Target, the N-terminal domain of an ATP synthase F1 delta/epsilon subunit from the Microgenomates group: MNMTDELLTVEISSPDKQIWHGTAESVSSENSAGVFDILPFHANFITIIEDKPIKIKTLDKTEEFKFANSILYVSLNKVLIYTL

Starting antibody Fv: VH: EVQLVQSGAEVKKPGSSVKVSCKASGGTLRRHLISWVRQAPGQGLEWMGGYIQLVRFENYAQKFQGRVTITADESTSTAYMELSSLRSEDTAVYYCARTENSGYTGSTGEYELLAYWGQGTLVTVSS VL: DIQMTQSPSSLSASVGDRVTITCRASQSIRTSLNWYQQKPGKAPKLLIYDASNLQSGVPSRFSGSGSGTDFTLTISSLQPEDFATYYCQQTADLPTTFGQGTKLEIK

A model of the two together, with the target as the first chain:
């Protein structure tokens, strides 16, 4: 069965506030091992992203964020991004 | 090899606070999830919360929200757990634990596995 | 929160027996499940991560299987040093949660 209509839920937060929240077809960025793409049903994944663009492809557009340091965490079709 | 060494046993009165330290050697803490897990006498393991110093990420189990604070000092490679408003049911062995995966290179399937554990710190709360 | 329920709460077995311990999650956690062994007076020790991967230094008689909501830890030939309490842990969502434990006693 094809599950192509499932979306990621994405949150970007700092200790003080929620920076962004929405749904997305994909989240892409880069760590020390290279570029990666997160699609629905991605395995659990955690990485540090240092000064690389984080691209969030929604149904309407691609949002882009960049932080000096962030943690990206993927679980159960949720992508949680924590930064300062 | 990473080793976690915790501060010694403590005896506390109800209503007070305790701060347990966890010093790492052979590795770092800043980029890892540092967890605190407790175990009351004869009981199971209970995750209290976790902290990632790099981004000051905090997550605490609902039961402890408002009473627990986890911090770390990279200059001394030491994590701390402070539990306030102590009650007799807080009598337990408190463990610090660190994940194997720092997330620096990104690894699938290794998130939150508690590969390194401190020796435990007995905190006794009695009047 | 995702609740983890272990079964049985305790069991007795003889050296050489095949032992099976189960863990059930309150919702699908795919393969995000770890197993720990704890001996009296000691900190827990990681045995299995991501449902089925054997941690380095752990004897091959230990194995894990399962996905979704139902998971199994198996000891293929029980040894005297396997007397311990075993815990599962879900890592699919925060807060991470443990099962209540399974105490394995040697007959």
């Amino acid at each position: 069965m094809n599950m192509t209509d499932e979306l990621l839920t994405v949150e970007i937060s700092s200790p003080d506030k929620q920076i962004w929240h929405g749904t997305a077809e994909s989240v892409s960025s880069e760590n020390s091992a290279g570029v990666f793409d997160i699609l629905p049903f991605h395995a659990n994944f955690i990485t540090i992203i240092e000064d690389k663009p984080i691209k969030i492809k929604t149904l309407d557009k691609t949002e882009e964020f960049k932080f000096a340091n962030s943690i990206l965490y993927v679980s159960l079709n949720k992508v949680l991004i924590y930064t300062l | 090899e990473v080793q976690l060494v915790q501060s010694g046993a403590e005896v506390k009165k109800p209503g007070s606070s305790v701060k347990v330290s966890c010093k790492a050697s052979g590795g770092t803490l800043r980029r890892h999830l540092i967890s605190w897990v407790r175990q009351a006498p004869g009981q199971g393991l209970e995750w209290m919360g976790g902290y990632i110093q790099l981004v000051r990420f905090e997550n605490y189990a609902q039961k402890f929200q408002g009473r627990v604070t986890i911090t770390a000092d990279e200059s001394t490679s030491t994590a701390y757990m402070e539990l306030s408003s102590l009650r007799s049911e807080d009598t337990a062995v408190y463990y610090c634990a660190r994940t194997e995966n720092s997330g620096y290179t990104g690894s699938t399937g290794e998130y939150e596995l508690l590969a390194y554990w401190g020796q435990g710190t007995l905190v006794t709360v009695s009047s | 929160d995702i609740q983890m329920t272990q079964s049985p709460s305790s069991l007795s077995a003889s050296v050489g027996d095949r032992v099976t311990i189960t863990c059930r999650a309150s919702q699908s956690i795919r393969t995000s499940l770890n197993w720990y062994q704890q001996k009296p007076g000691k900190a827990p020790k990681l045995l299995i991560y991501d449902a089925s991967n054997l941690q380095s230094g752990v004897p091959s008689r230990f194995s894990g299987s399962g996905s979704g909501t139902d998971f199994t830890l198996t000891i293929s030939s029980l040894q005297p040093e396997d007397f311990a309490t075993y815990y599962c842990q879900q890592t699919a969502d925060l807060p991470t949660t443990f099962g209540q434990g399974t105490k394995l006693e040697i007959k």

The site spans target strands and their neighboring loops. Heavy-chain CDR-H2 lies against I71 and Y82, CDR-H3 runs along N44 to I48, and the light chain meets the loops around H42 and L76. Numbering is sequential along each chain, not an antibody scheme. Every structure and binding verdict here is computed, not measured. Each mutant is compared with the best design so far, the working design.

## Heavy-chain G103M

What happens when this CDR-H3 glycine gains a side chain?

Result: The swap is predicted to improve binding and joins the working design. Glycine offers only backbone hydrogen bonds, to target T47 and I48. Methionine keeps them and also packs against I46, T47 and I48, probably covering greasy surface that glycine leaves bare.

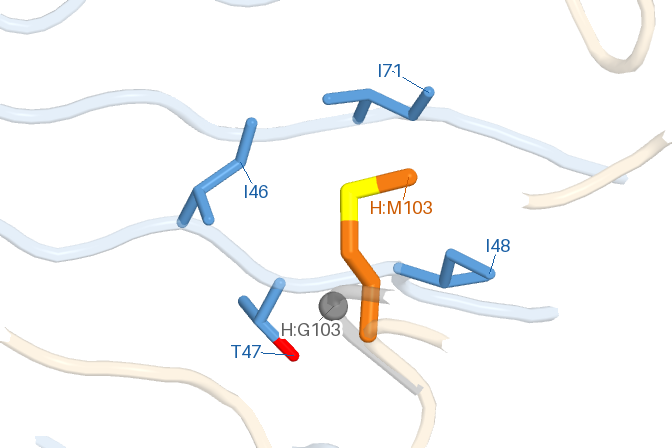
Heavy-chain G103M beside target I46, T47, I48 and I71, with the old side chain gray, the new one orange and target residues blue. Here and below, any dashes link polar atoms that lie close in one sampled model; the discussion ignores those that don't recur across predictions.

## Light-chain T31S

Does a methyl group matter here in CDR-L1?

Result: Predicted affinity is essentially unchanged. Neither threonine nor serine makes lasting contact with the target, so the methyl seems dispensable. Threonine stays.

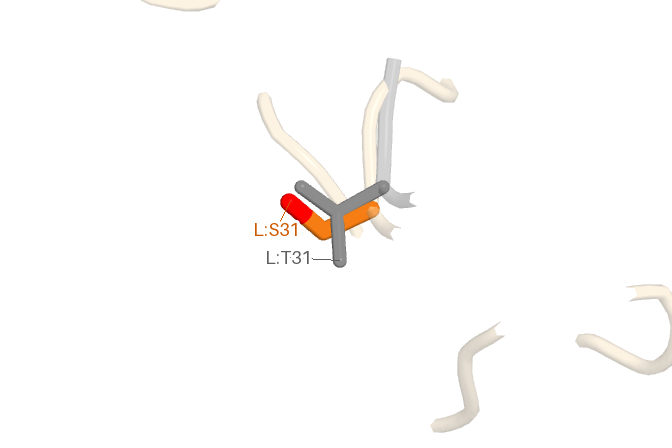
Light-chain T31S, with no target residue near enough to draw.

## Heavy-chain I52L

Can leucine stand in for its isomer in CDR-H2?

Result: Predicted affinity is far lower. Both residues touch target I71, but heavy-chain L54 loses I71, R56 loses target P15, and M103 drops its hydrogen bond to target T47. Moving the side chain's branch point may disturb the surrounding loops.

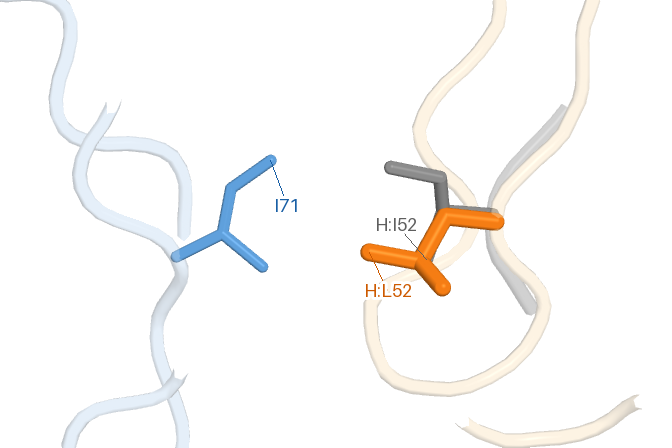
Heavy-chain I52L beside target I71.

## Heavy-chain F57G

What if CDR-H2 gives up this aromatic ring?

Result: The mutant is much less likely to bind, by the model, and has no reliable predicted pose. Phenylalanine rests against target Y82. Glycine has no side chain to offer there and may also loosen the loop.

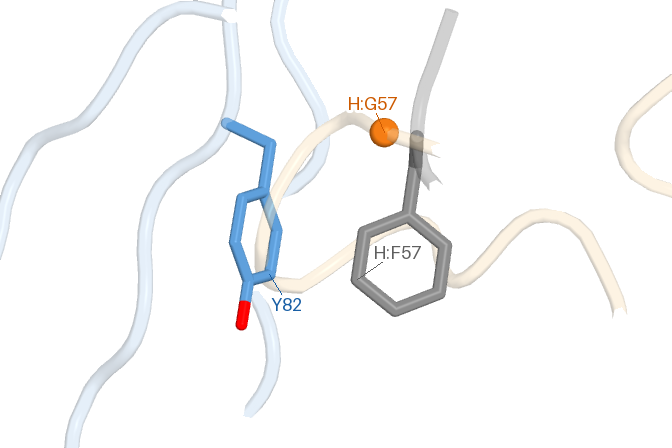
Heavy-chain F57G, laid onto the earlier design's pose, beside target Y82.

## Heavy-chain L54I

How does isoleucine fare at this CDR-H2 position?

Result: The predicted effect is strongly negative. Leucine touches target I48, N69 and I71. Isoleucine no longer reaches I71, and heavy-chain R56 slips off target P15. Branching close to the backbone may fit poorly here, though these modest shifts hardly account for so large a drop.

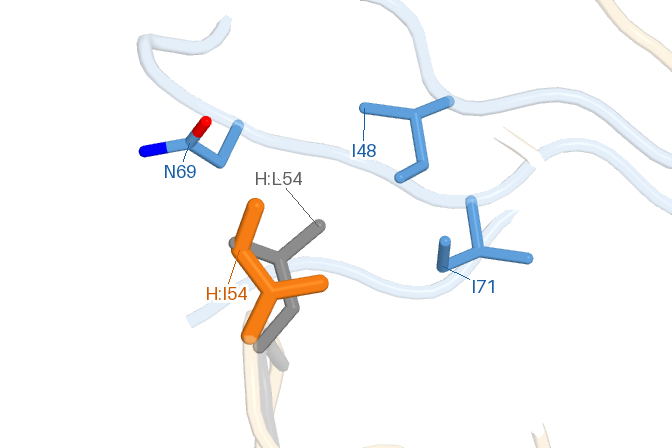
Heavy-chain L54I among target I48, N69 and I71.

## Heavy-chain R31K

Are the two basic residues interchangeable in CDR-H1?

Result: Predicted binding holds about level, so arginine stays. Both pack on target I48. Lysine also forms a salt bridge with target E50, which arginine makes in the starting design but not in the working one. Regaining it brings no clear benefit.

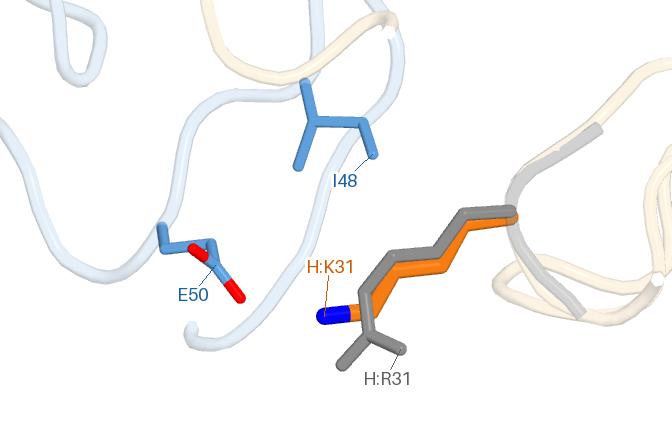
Heavy-chain R31K beside target I48 and E50.

## Light-chain S32R

What does a long, positive side chain do at this CDR-L1 position?

Result: The swap is predicted to impair binding. Serine hydrogen-bonds to target N44, whereas arginine only leans against it. In CDR-H3, Y104 loses its backbone bond to target S32 and T108 loses target F45, suggesting that the added bulk or charge unsettles the fit.

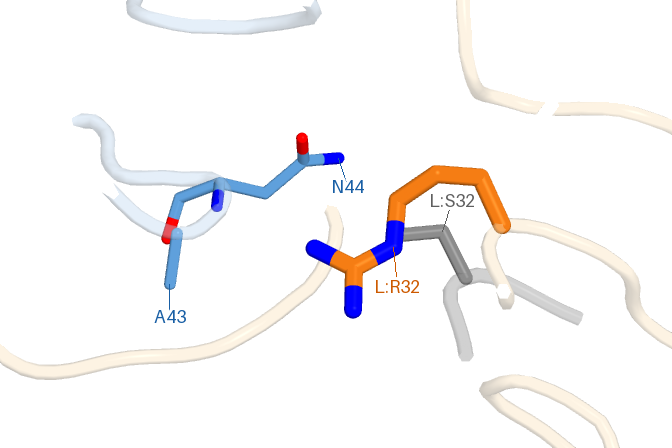
Light-chain S32R beside target A43 and N44.

## Heavy-chain M103F

What about a ring in place of the CDR-H3 methionine?

Result: The predicted effect is neutral, and methionine is retained. Phenylalanine makes the same backbone bonds and the same packing against target I46, T47 and I48. This patch seems to welcome a sizable hydrophobic group, flexible or aromatic.

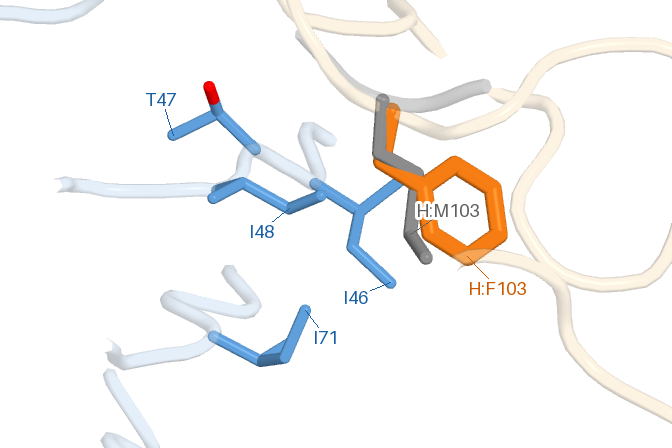
Heavy-chain M103F against target I46, T47, I48 and I71.

## Light-chain A92L

How does a larger hydrophobic residue fare in CDR-L3?

Result: Predicted affinity is lower. Alanine's backbone bonds to target Y73 and S75. Leucine keeps S75, trades Y73 for N44 and packs on L76, while light-chain S32 loses its bond to N44. The extra bulk may shift the loop enough to outweigh the new packing.

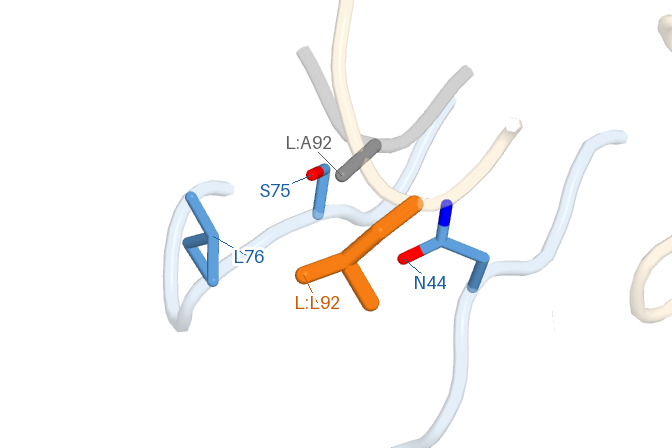
Light-chain A92L beside target N44, S75 and L76.

## Heavy-chain T105W

What happens with tryptophan in the middle of CDR-H3?

Result: By the model, this mutant is less likely to bind. Both residues pack on target A33, but threonine's backbone bond to target N31 disappears. Heavy-chain M103 also loses its hold on target T47, so the large ring probably displaces the loop.

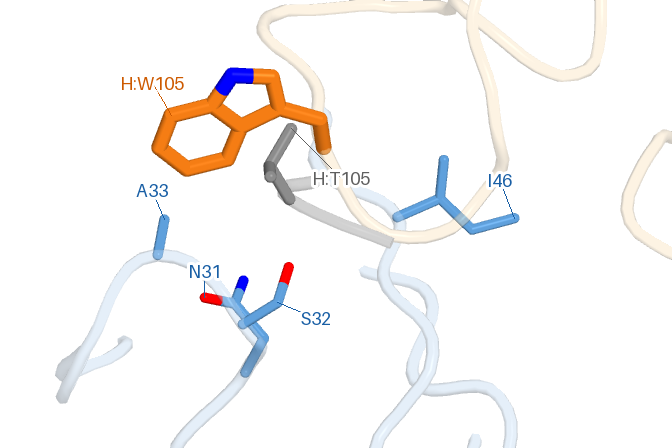
Heavy-chain T105W near target N31, S32, A33 and I46.

## Heavy-chain G106Q

What does a side chain do at the adjacent CDR-H3 glycine?

Result: The predicted effect is negative. Glycine just grazes target N31, F45, I46 and T47. Glutamine packs on A33 and F45, but heavy-chain Y104 and T105 lose backbone bonds to target S32 and N31. The loop may need glycine's small size or flexibility to sit close.

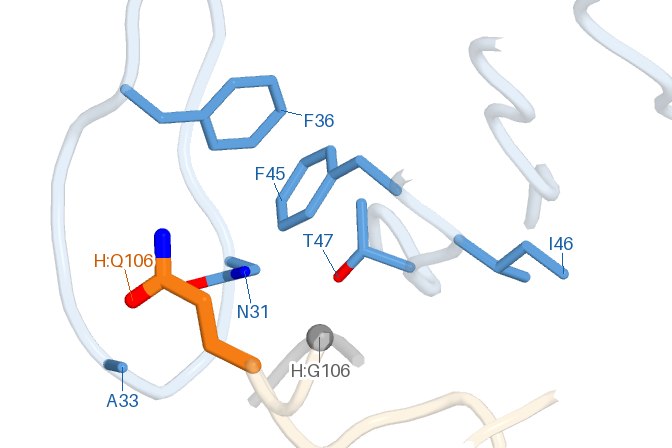
Heavy-chain G106Q among target N31, A33, F36, F45, I46 and T47.

## Heavy-chain R56W

Can tryptophan take over from this CDR-H2 arginine?

Result: Binding is predicted to be severely impaired, and the model cannot place the antibody with confidence. Arginine packs against target P15 and L84. A rigid ring may not fit where that flexible chain lies, or the charge may matter; without a pose, the cause stays open.

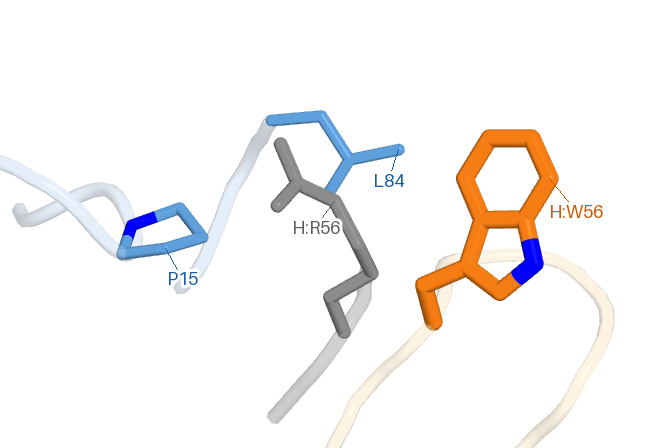
Heavy-chain R56W beside target P15 and L84.

## Light-chain P95H

What follows from replacing the CDR-L3 proline?

Result: Predicted affinity is higher, and histidine enters the working design. Neither residue steadily touches the target. Light-chain L94 now packs on target L80 and heavy-chain V55 on N69, while other contacts fade, including heavy-chain L54 with target I71. Removing proline's constraint may let the loop settle differently, but the contacts give no firm explanation.

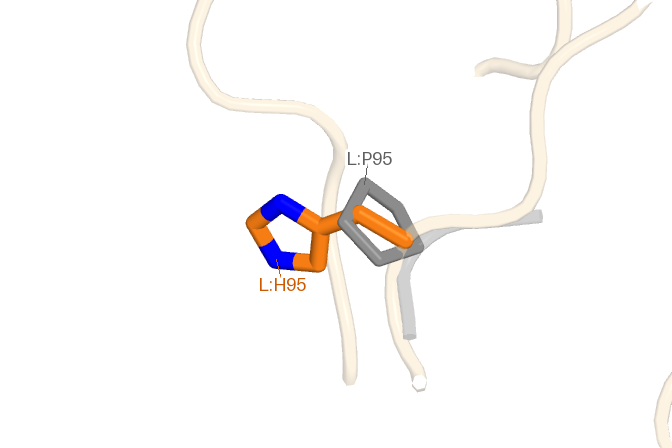
Light-chain P95H, with no target residue close enough to show.

## Light-chain S32D

How does a short, acidic residue compare with the CDR-L1 serine?

Result: Predicted binding barely moves, and serine stays. Aspartate only brushes target N44, giving up the hydrogen bond. That bond therefore looks dispensable, and arginine's earlier penalty more likely reflects its size or positive charge.

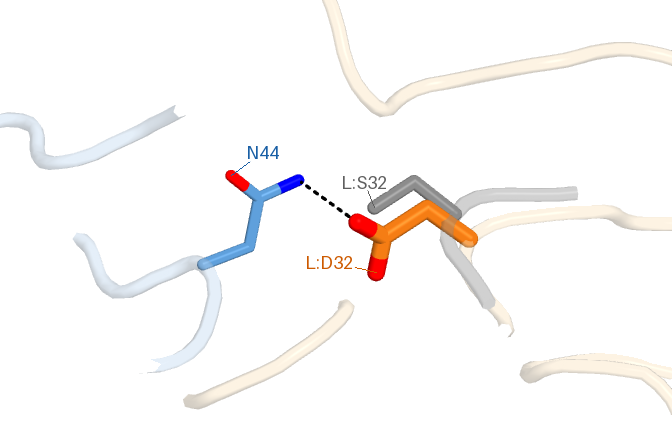
Light-chain S32D beside target N44.

## Heavy-chain F57L

Can leucine do the job of the CDR-H2 phenylalanine?

Result: The mutant is about as likely to bind, by the model, so phenylalanine remains. Leucine also packs on target Y82. Taken with the glycine mutant, this suggests a need for hydrophobic bulk, not necessarily a ring.

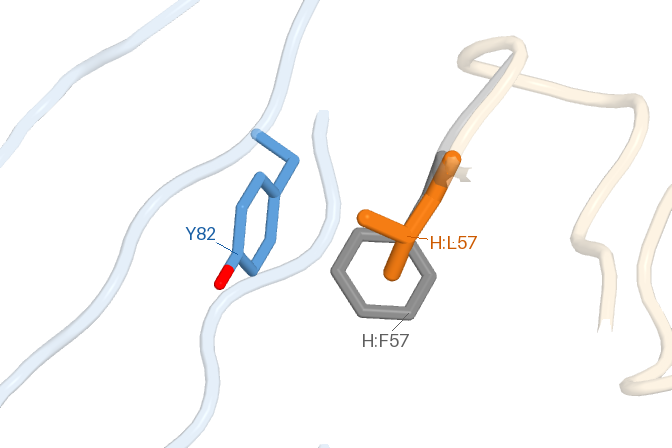
Heavy-chain F57L against target Y82.

## What this target wants

The best design carries heavy-chain G103M and light-chain P95H: VH: EVQLVQSGAEVKKPGSSVKVSCKASGGTLRRHLISWVRQAPGQGLEWMGGYIQLVRFENYAQKFQGRVTITADESTSTAYMELSSLRSEDTAVYYCARTENSMYTGSTGEYELLAYWGQGTLVTVSS VL: DIQMTQSPSSLSASVGDRVTITCRASQSIRTSLNWYQQKPGKAPKLLIYDASNLQSGVPSRFSGSGSGTDFTLTISSLQPEDFATYYCQQTADLHTTFGQGTKLEIK

Its predicted binding is far better than the starting antibody's, with moderate confidence in the modelled interface.

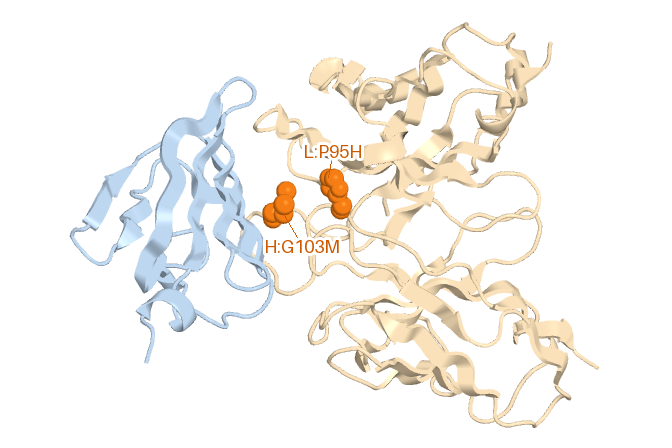
The final complex, with the target pale blue, the binder pale orange and side chains that differ from the start as orange spheres.

The predictions favor hydrophobic cover for the target's strands. In the heavy chain, that means methionine or phenylalanine at 103 against target I46 to I48, and phenylalanine or leucine, not glycine, at 57 against target Y82. CDR-H2 appears sensitive to shape: keep I52 and L54 over their isomers, and R56 over tryptophan. Heavy-chain 31 accepts either arginine or lysine.

Beside the target's loops, the predictions favor small residues and close backbone hydrogen bonding: heavy-chain T105 and G106, light-chain A92, and serine or aspartate at light-chain 32. Avoid bulky swaps there, even ones that add packing. Just off the interface, histidine is favored over proline at light-chain 95, probably through an indirect effect on CDR-L3.